Side-chain swaps in a minibinder against a GIY-YIG nuclease family protein

The target was a GIY-YIG nuclease family protein from Mycobacteriaceae, or possibly one domain of it.

Target sequence: MFSSNLTQFSVDPAHNWIAMVRRKQVYKITYPNGKIYVGMDLTGTLLYLGSPSAWQQIAEDLGLDAHRFELTLRKEILWESETATDAEVRAREAKFIHETRANDPAIGYNKMPRYRET

Starting binder sequence: QRRRERLERVLRKLEEAERRAREAEAAAGSSSKLRFEFHFENDNDGERIEVSLRIYREEGDGDGRSLVSELHIDMDSPEFLEFLRLLRERRAQ

The two are predicted to dock like this:
């Protein structure tokens, strides 16, 4: 039984062999204030920086000004696999969000899973 | 049209930088890790954005790192937004 669940893409990843073997990834972005964002990339694009819904909050925290700003981001790959399913990558992403506490507003910018104060 | 062609050339350079980084990682073995630094800075009039990418290979647990690839790009604000959009599109390839 095969399910083609390409939530981020319309292309079956198995058909990308011509370009290169694709590695699905969980990555961490570190911002200048030390806060983090953990995301997943189902295509293995090393230069992908995610699409954080918290962009406005990030800009406010860092004091970014449209007239003058300077921003340095660091990215590292926490885990990658040539054989994992999308569901396994999501499970790995959730594991790293928990371990790094990236969904705690004091530590990171992840909105899911929702952080609980109690 | 011409802005899109310029950005496509930039994206090809980024893809080549990624390829070089993967080759360097494979040559160094499983103890090697890639680290990426992205720097964004506008000029004083706020019309241009300088974008830099540096890719490092880090060996062992902090025994140093070496620069594998570096790319510097100058773009205006509409180009920067389009650049971000094109990065998303290339993920779908």

All structures and binding effects described here were predicted by computation, and none was measured experimentally.

Round 1. F36Y+I49V+I73T was computed to be neutral relative to the starting design. On the binder's first strand, Tyr36 kept the phenylalanine's contacts with target Leu46, Lys75 and Ile77, suggesting room for either ring. Binder Val49 still met target Phe69, and binder position 73 stayed out of steady contact. The pose shifted, and the starting design remained the current lead.

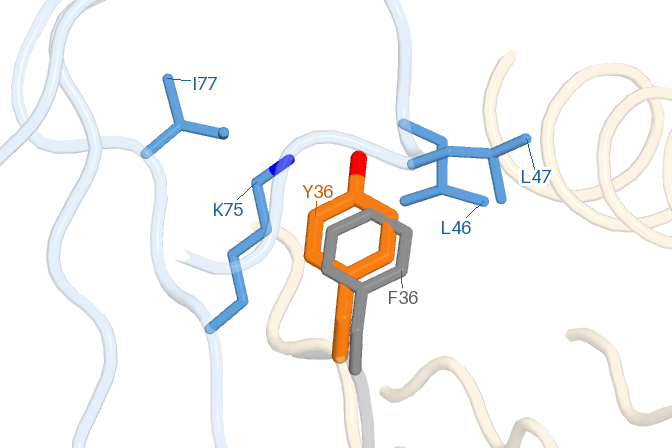
F36Y beside target Leu46, Leu47, Lys75 and Ile77, with the old side chain in gray, the new in orange and target residues in blue. Each close-up shows one of several predicted models, with close polar atoms joined by dashes; the discussion ignores those that don't recur across predictions.

Round 2. F40L+N44R+D45V left predicted binding about the same. On the first strand, binder Leu40 lost the ring's contacts with target Leu49 and Leu71 but kept its backbone hydrogen bond. In the following loop, binder Arg44 replaced a hydrogen bond to target Arg68 with a nearby like charge, while binder Val45 stayed peripheral. A new salt bridge from binder Glu25 to target Arg23 may have compensated.

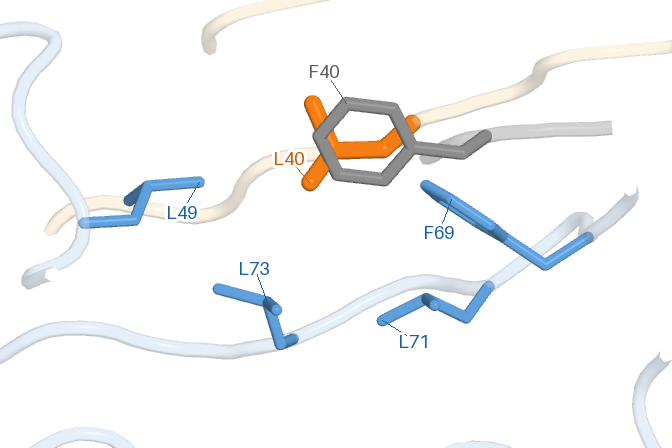
F40L with target Leu49, Phe69, Leu71 and Leu73.

Round 3. E37K+F38R was strongly disfavored by the calculation. Binder Glu37 had lain against target Arg74, and binder Phe38 against target Leu47 and Leu49. The variant could not be placed reliably, so repulsion from the arginine and burial of a charge among leucines were only plausible explanations.

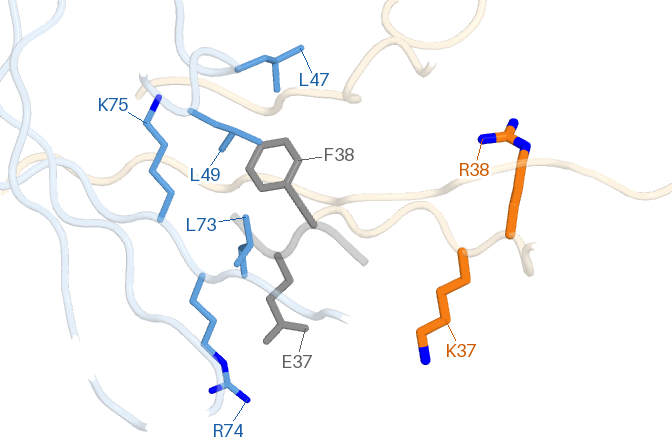
E37K+F38R, laid onto the earlier design's pose, near target Leu47, Leu49 and Arg74.

Round 4. The predicted effect of F36A+N42Y was negative. Binder Ala36 retained only its backbone bond to target Lys75. At the strand's end, binder Tyr42 lost the asparagine's side-chain hydrogen bonds to the backbone of target Ala66, His67 and Phe69, and the pose moved. A small amide probably suited that loop better than a ring, although neither swap was isolated.

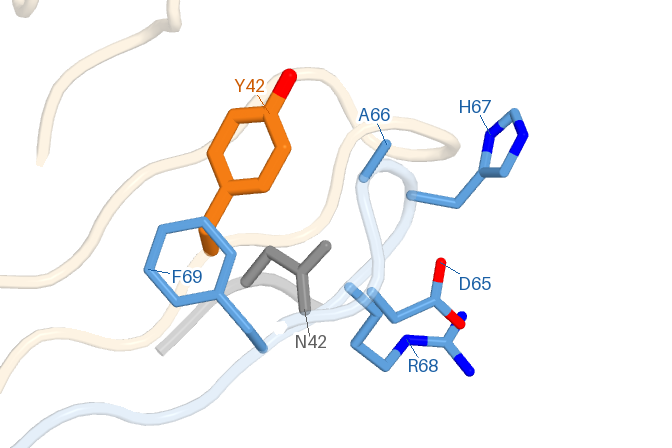
N42Y beside target Ala66, His67, Arg68 and Phe69.

Round 5. E41N+L87I was expected neither to help nor to hurt. Binder Asn41 removed a like charge near target Glu70 but also most of that contact. On the second helix, binder Ile87 engaged target Leu47, which the leucine had only grazed. Gains and losses may have balanced in the shifted pose.

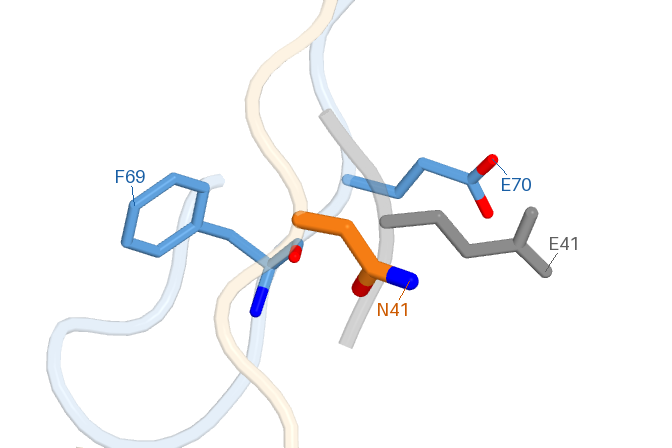
E41N with target Phe69 and Glu70.

Round 6. The calculation was indifferent to R35V+L53I+Q93S. Binder Val35 touched target Arg74 and Glu76 but gave up the salt bridge to the latter. Binder Lys33 formed one instead, perhaps covering the loss. Binder Ile53 preserved contact with target Leu47, and the terminal serine remained marginal.

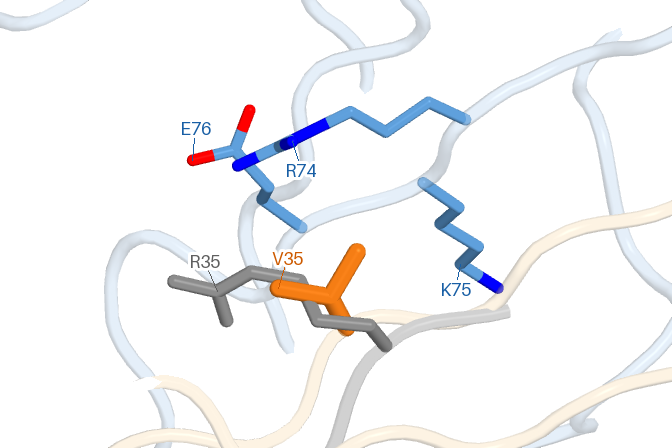
R35V alongside target Arg74, Lys75 and Glu76.

Round 7. I49V+L84F was favored by the calculation and became the current lead. Binder Leu84, on the second helix, had made no lasting target contact, whereas the phenylalanine reached target Trp55 and Leu71. Binder Val49 stayed against target Phe69, now joined by binder Phe80. Fuller coverage of this hydrophobic surface was a plausible cause, though the swaps were not separated.

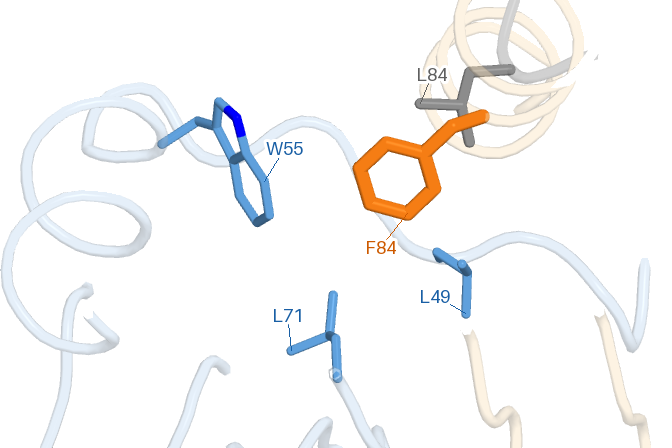
L84F with target Leu49, Trp55 and Leu71, the old binder laid onto the new pose.

Round 8. E37D+H39Q was computed to be unfavorable against the new lead. The shorter binder Asp37 kept the salt bridge to target Arg74 but no longer reached target Thr72. Binder Gln39 lost the histidine's hydrogen bond to that threonine and its contact with target Glu70. Together, the swaps probably weakened side-chain support across the paired strands.

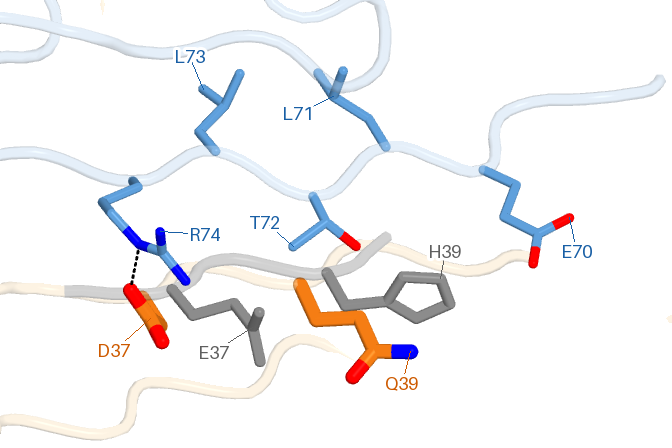
E37D+H39Q opposite target Glu70, Thr72 and Arg74.

Round 9. E37S+V49F+L87Y had a strongly negative predicted effect. Binder Ser37 forfeited the salt bridge to target Arg74, while binder Phe49 extended to target Ala66 and His67. Binder Tyr87 met target Thr45 and Leu47, abandoning the leucine's backbone bond and packing with target Leu49. The bulkier rings may have driven the accompanying shift in pose.

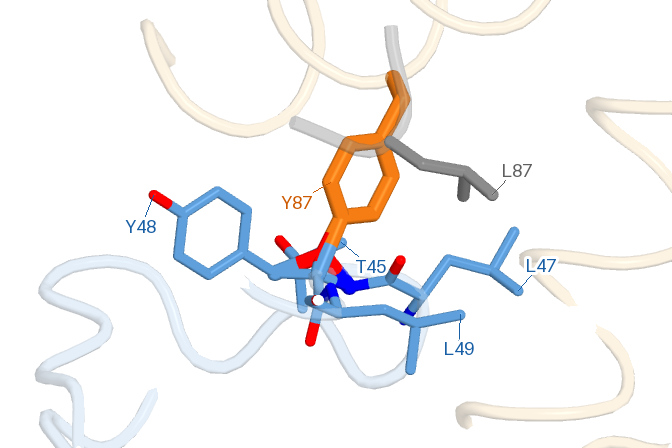
L87Y near target Thr45, Leu47, Tyr48 and Leu49, the old binder laid onto the new pose.

Round 10. F40L+G46S+R91Y was expected to hurt substantially. Binder Leu40 lost contact with target Leu49, and binder Ser46 made no steady contact. In the binder's tail, Tyr91 exchanged a hydrogen bond to target Thr43 for contacts with target Thr45 and Tyr48. The pose shifted, and binder Leu87 released target Leu49. Since F40L had been tolerated in round 2, the combination or its background may have mattered.

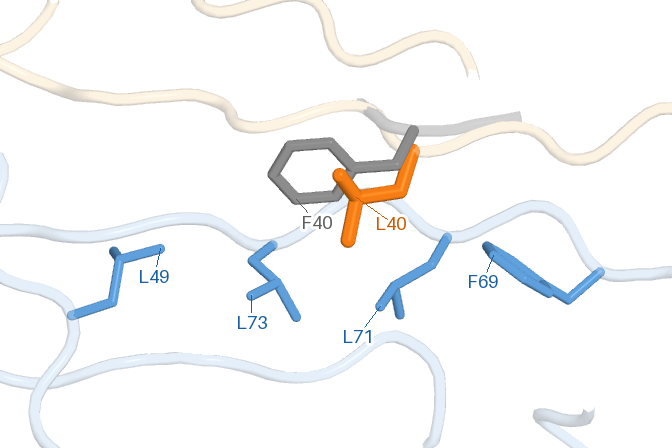
F40L among target Leu49, Phe69, Leu71 and Leu73.

Round 11. The calculation strongly disfavored E25V+L34F+F84Y. On the first helix, binder Val25 lost the salt bridge to target Arg23, while binder Phe34 remained peripheral. Binder Tyr84 left target Trp55 and Leu71 as the pose moved. Its hydroxyl may have been poorly suited to that nonpolar site, though its share of the loss was unresolved.

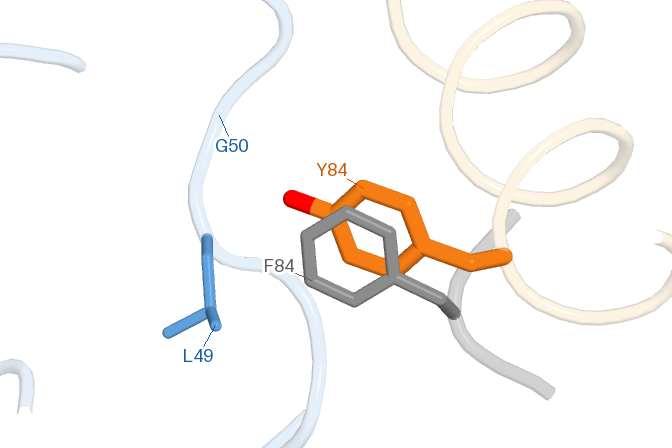
F84Y near target Leu49 and Gly50, the old binder laid onto the new pose.

Round 12. For L14M+E37D+H39Q, the predicted effect was negative. Binder Met14 rested against target Leu47 as the leucine had. Binder Asp37 and Gln39 again lost their hold on target Thr72, as in round 8, and exchanging one hydrophobic side chain for another did not rescue the pair.

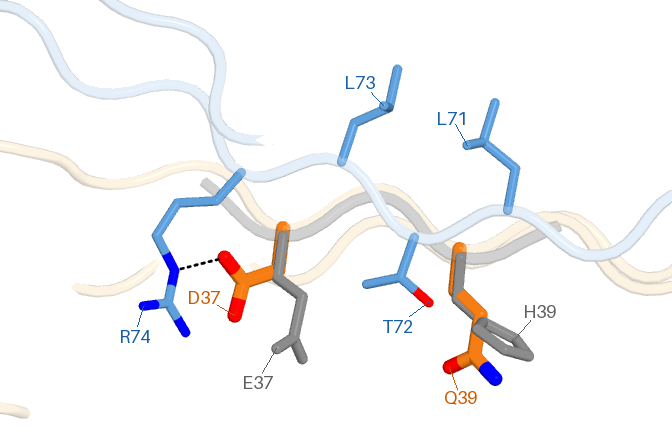
E37D+H39Q with target Leu71, Thr72, Leu73 and Arg74, the old binder laid onto the new pose.

Round 13. E37I+N42G was computed to be highly unfavorable. Binder Ile37 could not form the salt bridge to target Arg74. Binder Gly42 kept its backbone pairing but lost the side-chain hydrogen bonds to target His67 and Phe69. Removing polar anchors at two points along the strand may explain why the pose changed.

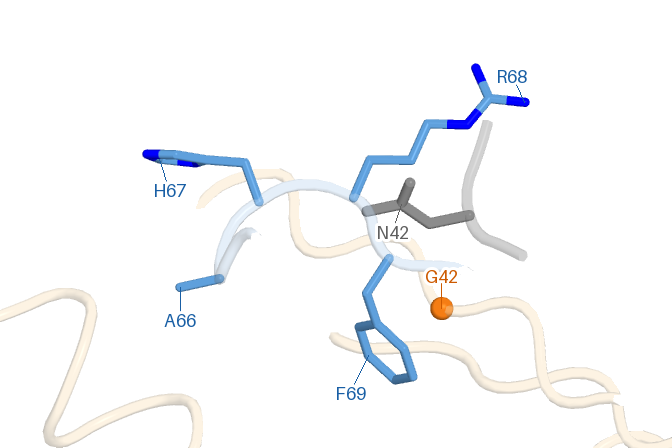
N42G beside target Ala66, His67, Arg68 and Phe69.

Round 14. F36A+E37D+R90P had a positive predicted effect and was carried forward as the current lead. Binder Ala36 shed the ring's packing but kept its backbone bond to target Lys75. Binder Asp37 still paired with target Arg74, and binder Pro90 retained contact with target Tyr48. Elsewhere, binder Glu18 gained a hydrogen bond to target Thr45, and binder Leu34 reached target Leu46. Proline may have stiffened the tail, but the contacts did not clearly explain the gain, and both other swaps had appeared in disfavored combinations.

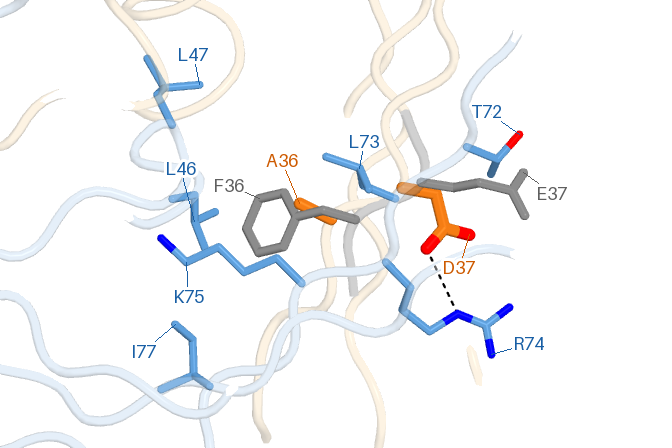
F36A+E37D with target Leu46, Leu47, Arg74, Lys75 and Ile77.

Round 15. A36G+F40Y+R88N was expected to hurt considerably. Binder Gly36 kept its backbone bond, although glycine generally destabilizes strands. Binder Tyr40 lost contact with target Phe69, and binder Asn88 still bonded to target Ser51 but no longer reached target Trp55. A more flexible strand and reduced coverage of these aromatic residues could both have contributed.

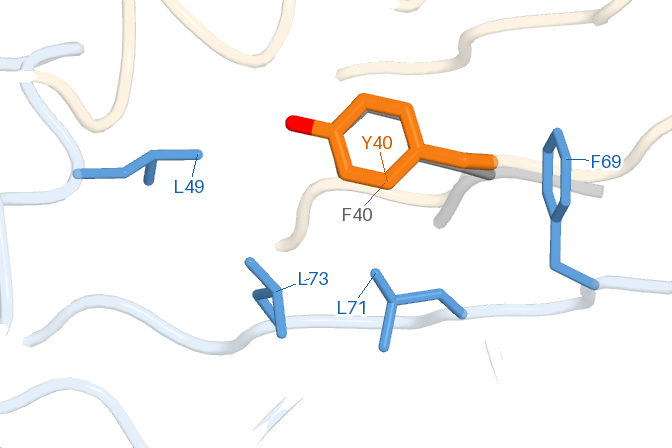
F40Y against target Leu49, Phe69, Leu71 and Leu73.

Round 16. A36Y+R88L+P90L was heavily disfavored by the calculation. Binder Tyr36 restored ring contacts with target Leu46, Lys75 and Ile77, while binder Leu88 and Leu90 added contacts with target Leu49 and Leu47, respectively. However, the pose shifted, and hydrogen bonds from binder Glu18 to target Thr45 and Leu46 disappeared, as did the bond to target Ser51. The added packing apparently did not offset these losses.

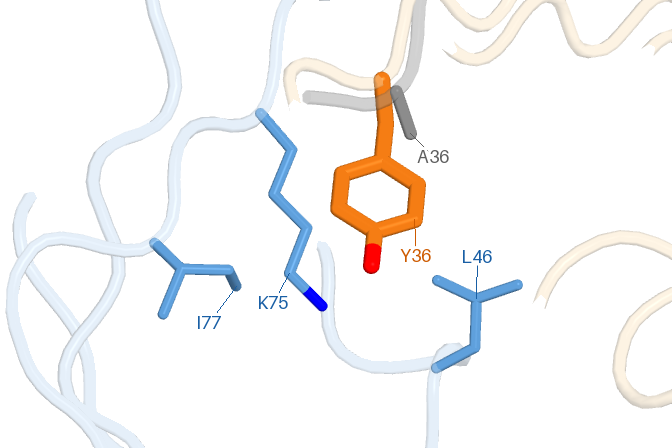
A36Y beside target Leu46, Lys75 and Ile77.

Round 17. The predicted effect of L11T+F40W+R88I was strongly negative. Binder position 11 stayed off the interface. Binder Trp40 additionally reached target Leu73, but binder Phe84 lost target Leu49 and Leu71, and binder Ile88 lost target Trp55. The larger indole may have crowded the second helix away from this patch.

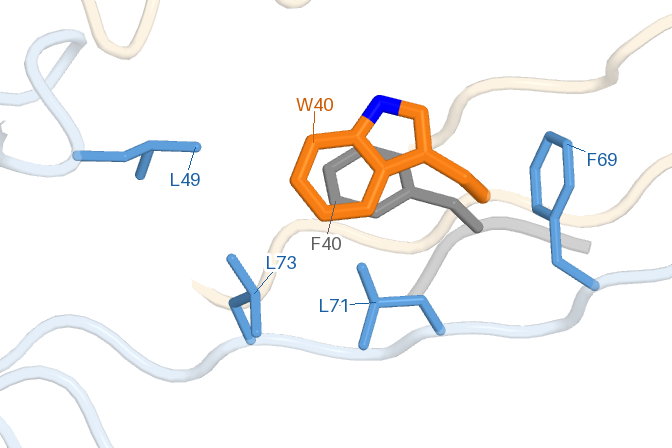
F40W among target Leu49, Phe69, Leu71 and Leu73.

Round 18. E8Q+Q93D produced essentially no computed change and was not retained. Binder position 8 had no steady target contact before or after. The binder's terminal Asp93 turned a contact with target Arg22 into a salt bridge, which was perhaps worth little at a flexible chain end.

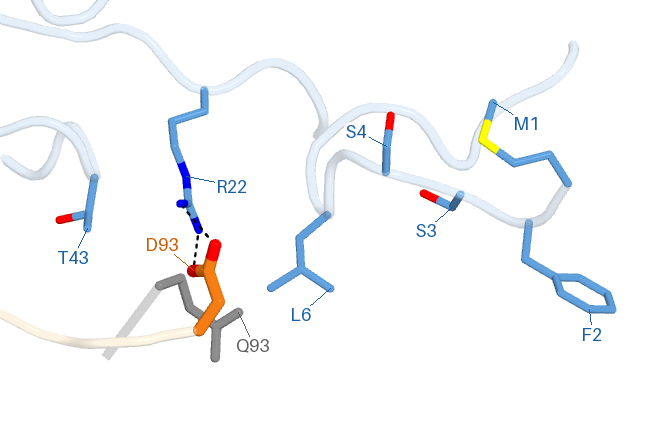
Q93D near target Met1, Phe2, Arg22 and Thr43.

Round 19. L14A+R35K+P90I was computed to be very unfavorable. Binder Ala14 still touched target Leu47, binder Ile90 still met target Tyr48, and binder Lys35 gained a salt bridge to target Glu76. Binder Arg91 lost target Thr45, but the contacts did not account for so large a drop.

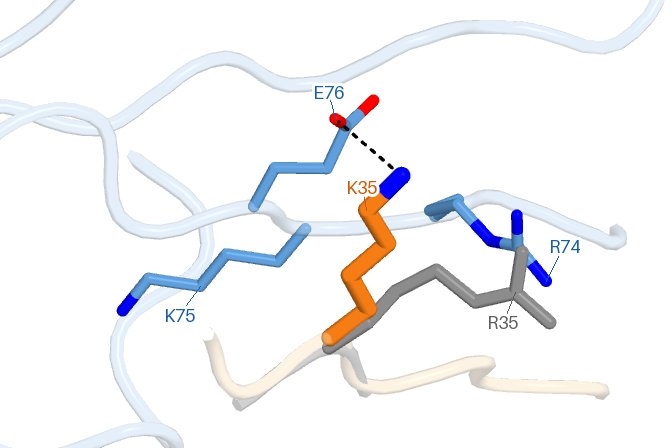
R35K alongside target Arg74, Lys75 and Glu76.

The best design was the lead from round 14, carrying F36A+E37D+I49V+L84F+R90P. The calculation favored it strongly over the starting design, and its interface was predicted with confidence.

Final binder sequence: QRRRERLERVLRKLEEAERRAREAEAAAGSSSKLRADFHFENDNDGERVEVSLRIYREEGDGDGRSLVSELHIDMDSPEFLEFFRLLREPRAQ

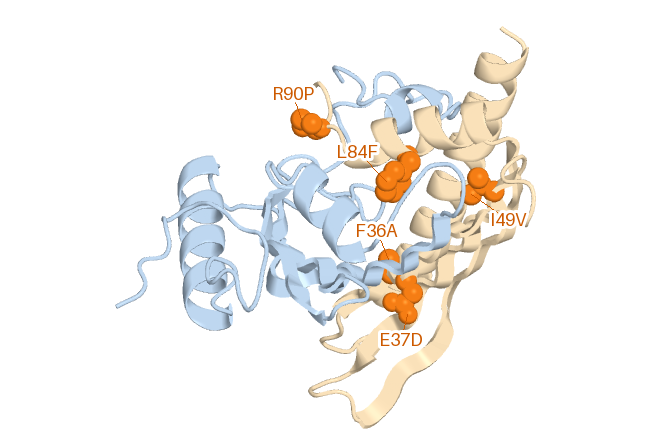
The final complex, with the target in pale blue, the binder in pale orange and side chains that differ from the start as orange spheres.

The predictions favored a binder whose first strand paired with the target's backbone, through binder positions 36, 38, 40 and 42 opposite target Lys75, Leu73, Leu71 and Phe69. Hydrophobic binder residues Phe38, Phe40, Phe84 and Leu87 covered the surface formed by target Leu47, Leu49, Trp55, Phe69 and Leu71. The preferred polar anchors on the binder were an acid at 37 facing target Arg74, His39 bonded to target Thr72, Asn42 holding the target's loop backbone, and Glu18 bonded to target Thr45 and Leu46. Alanine sufficed at binder position 36 when accompanied by Asp37 and Pro90.

The predictions disfavored combinations that placed positive charges at binder positions 37 and 38, removed the acid at 37, replaced His39 or Asn42, enlarged Phe40, put tyrosine at 84 or 87, or replaced Arg88 or Pro90. Because every round combined swaps, these preferences were inferences that could depend on the surrounding sequence.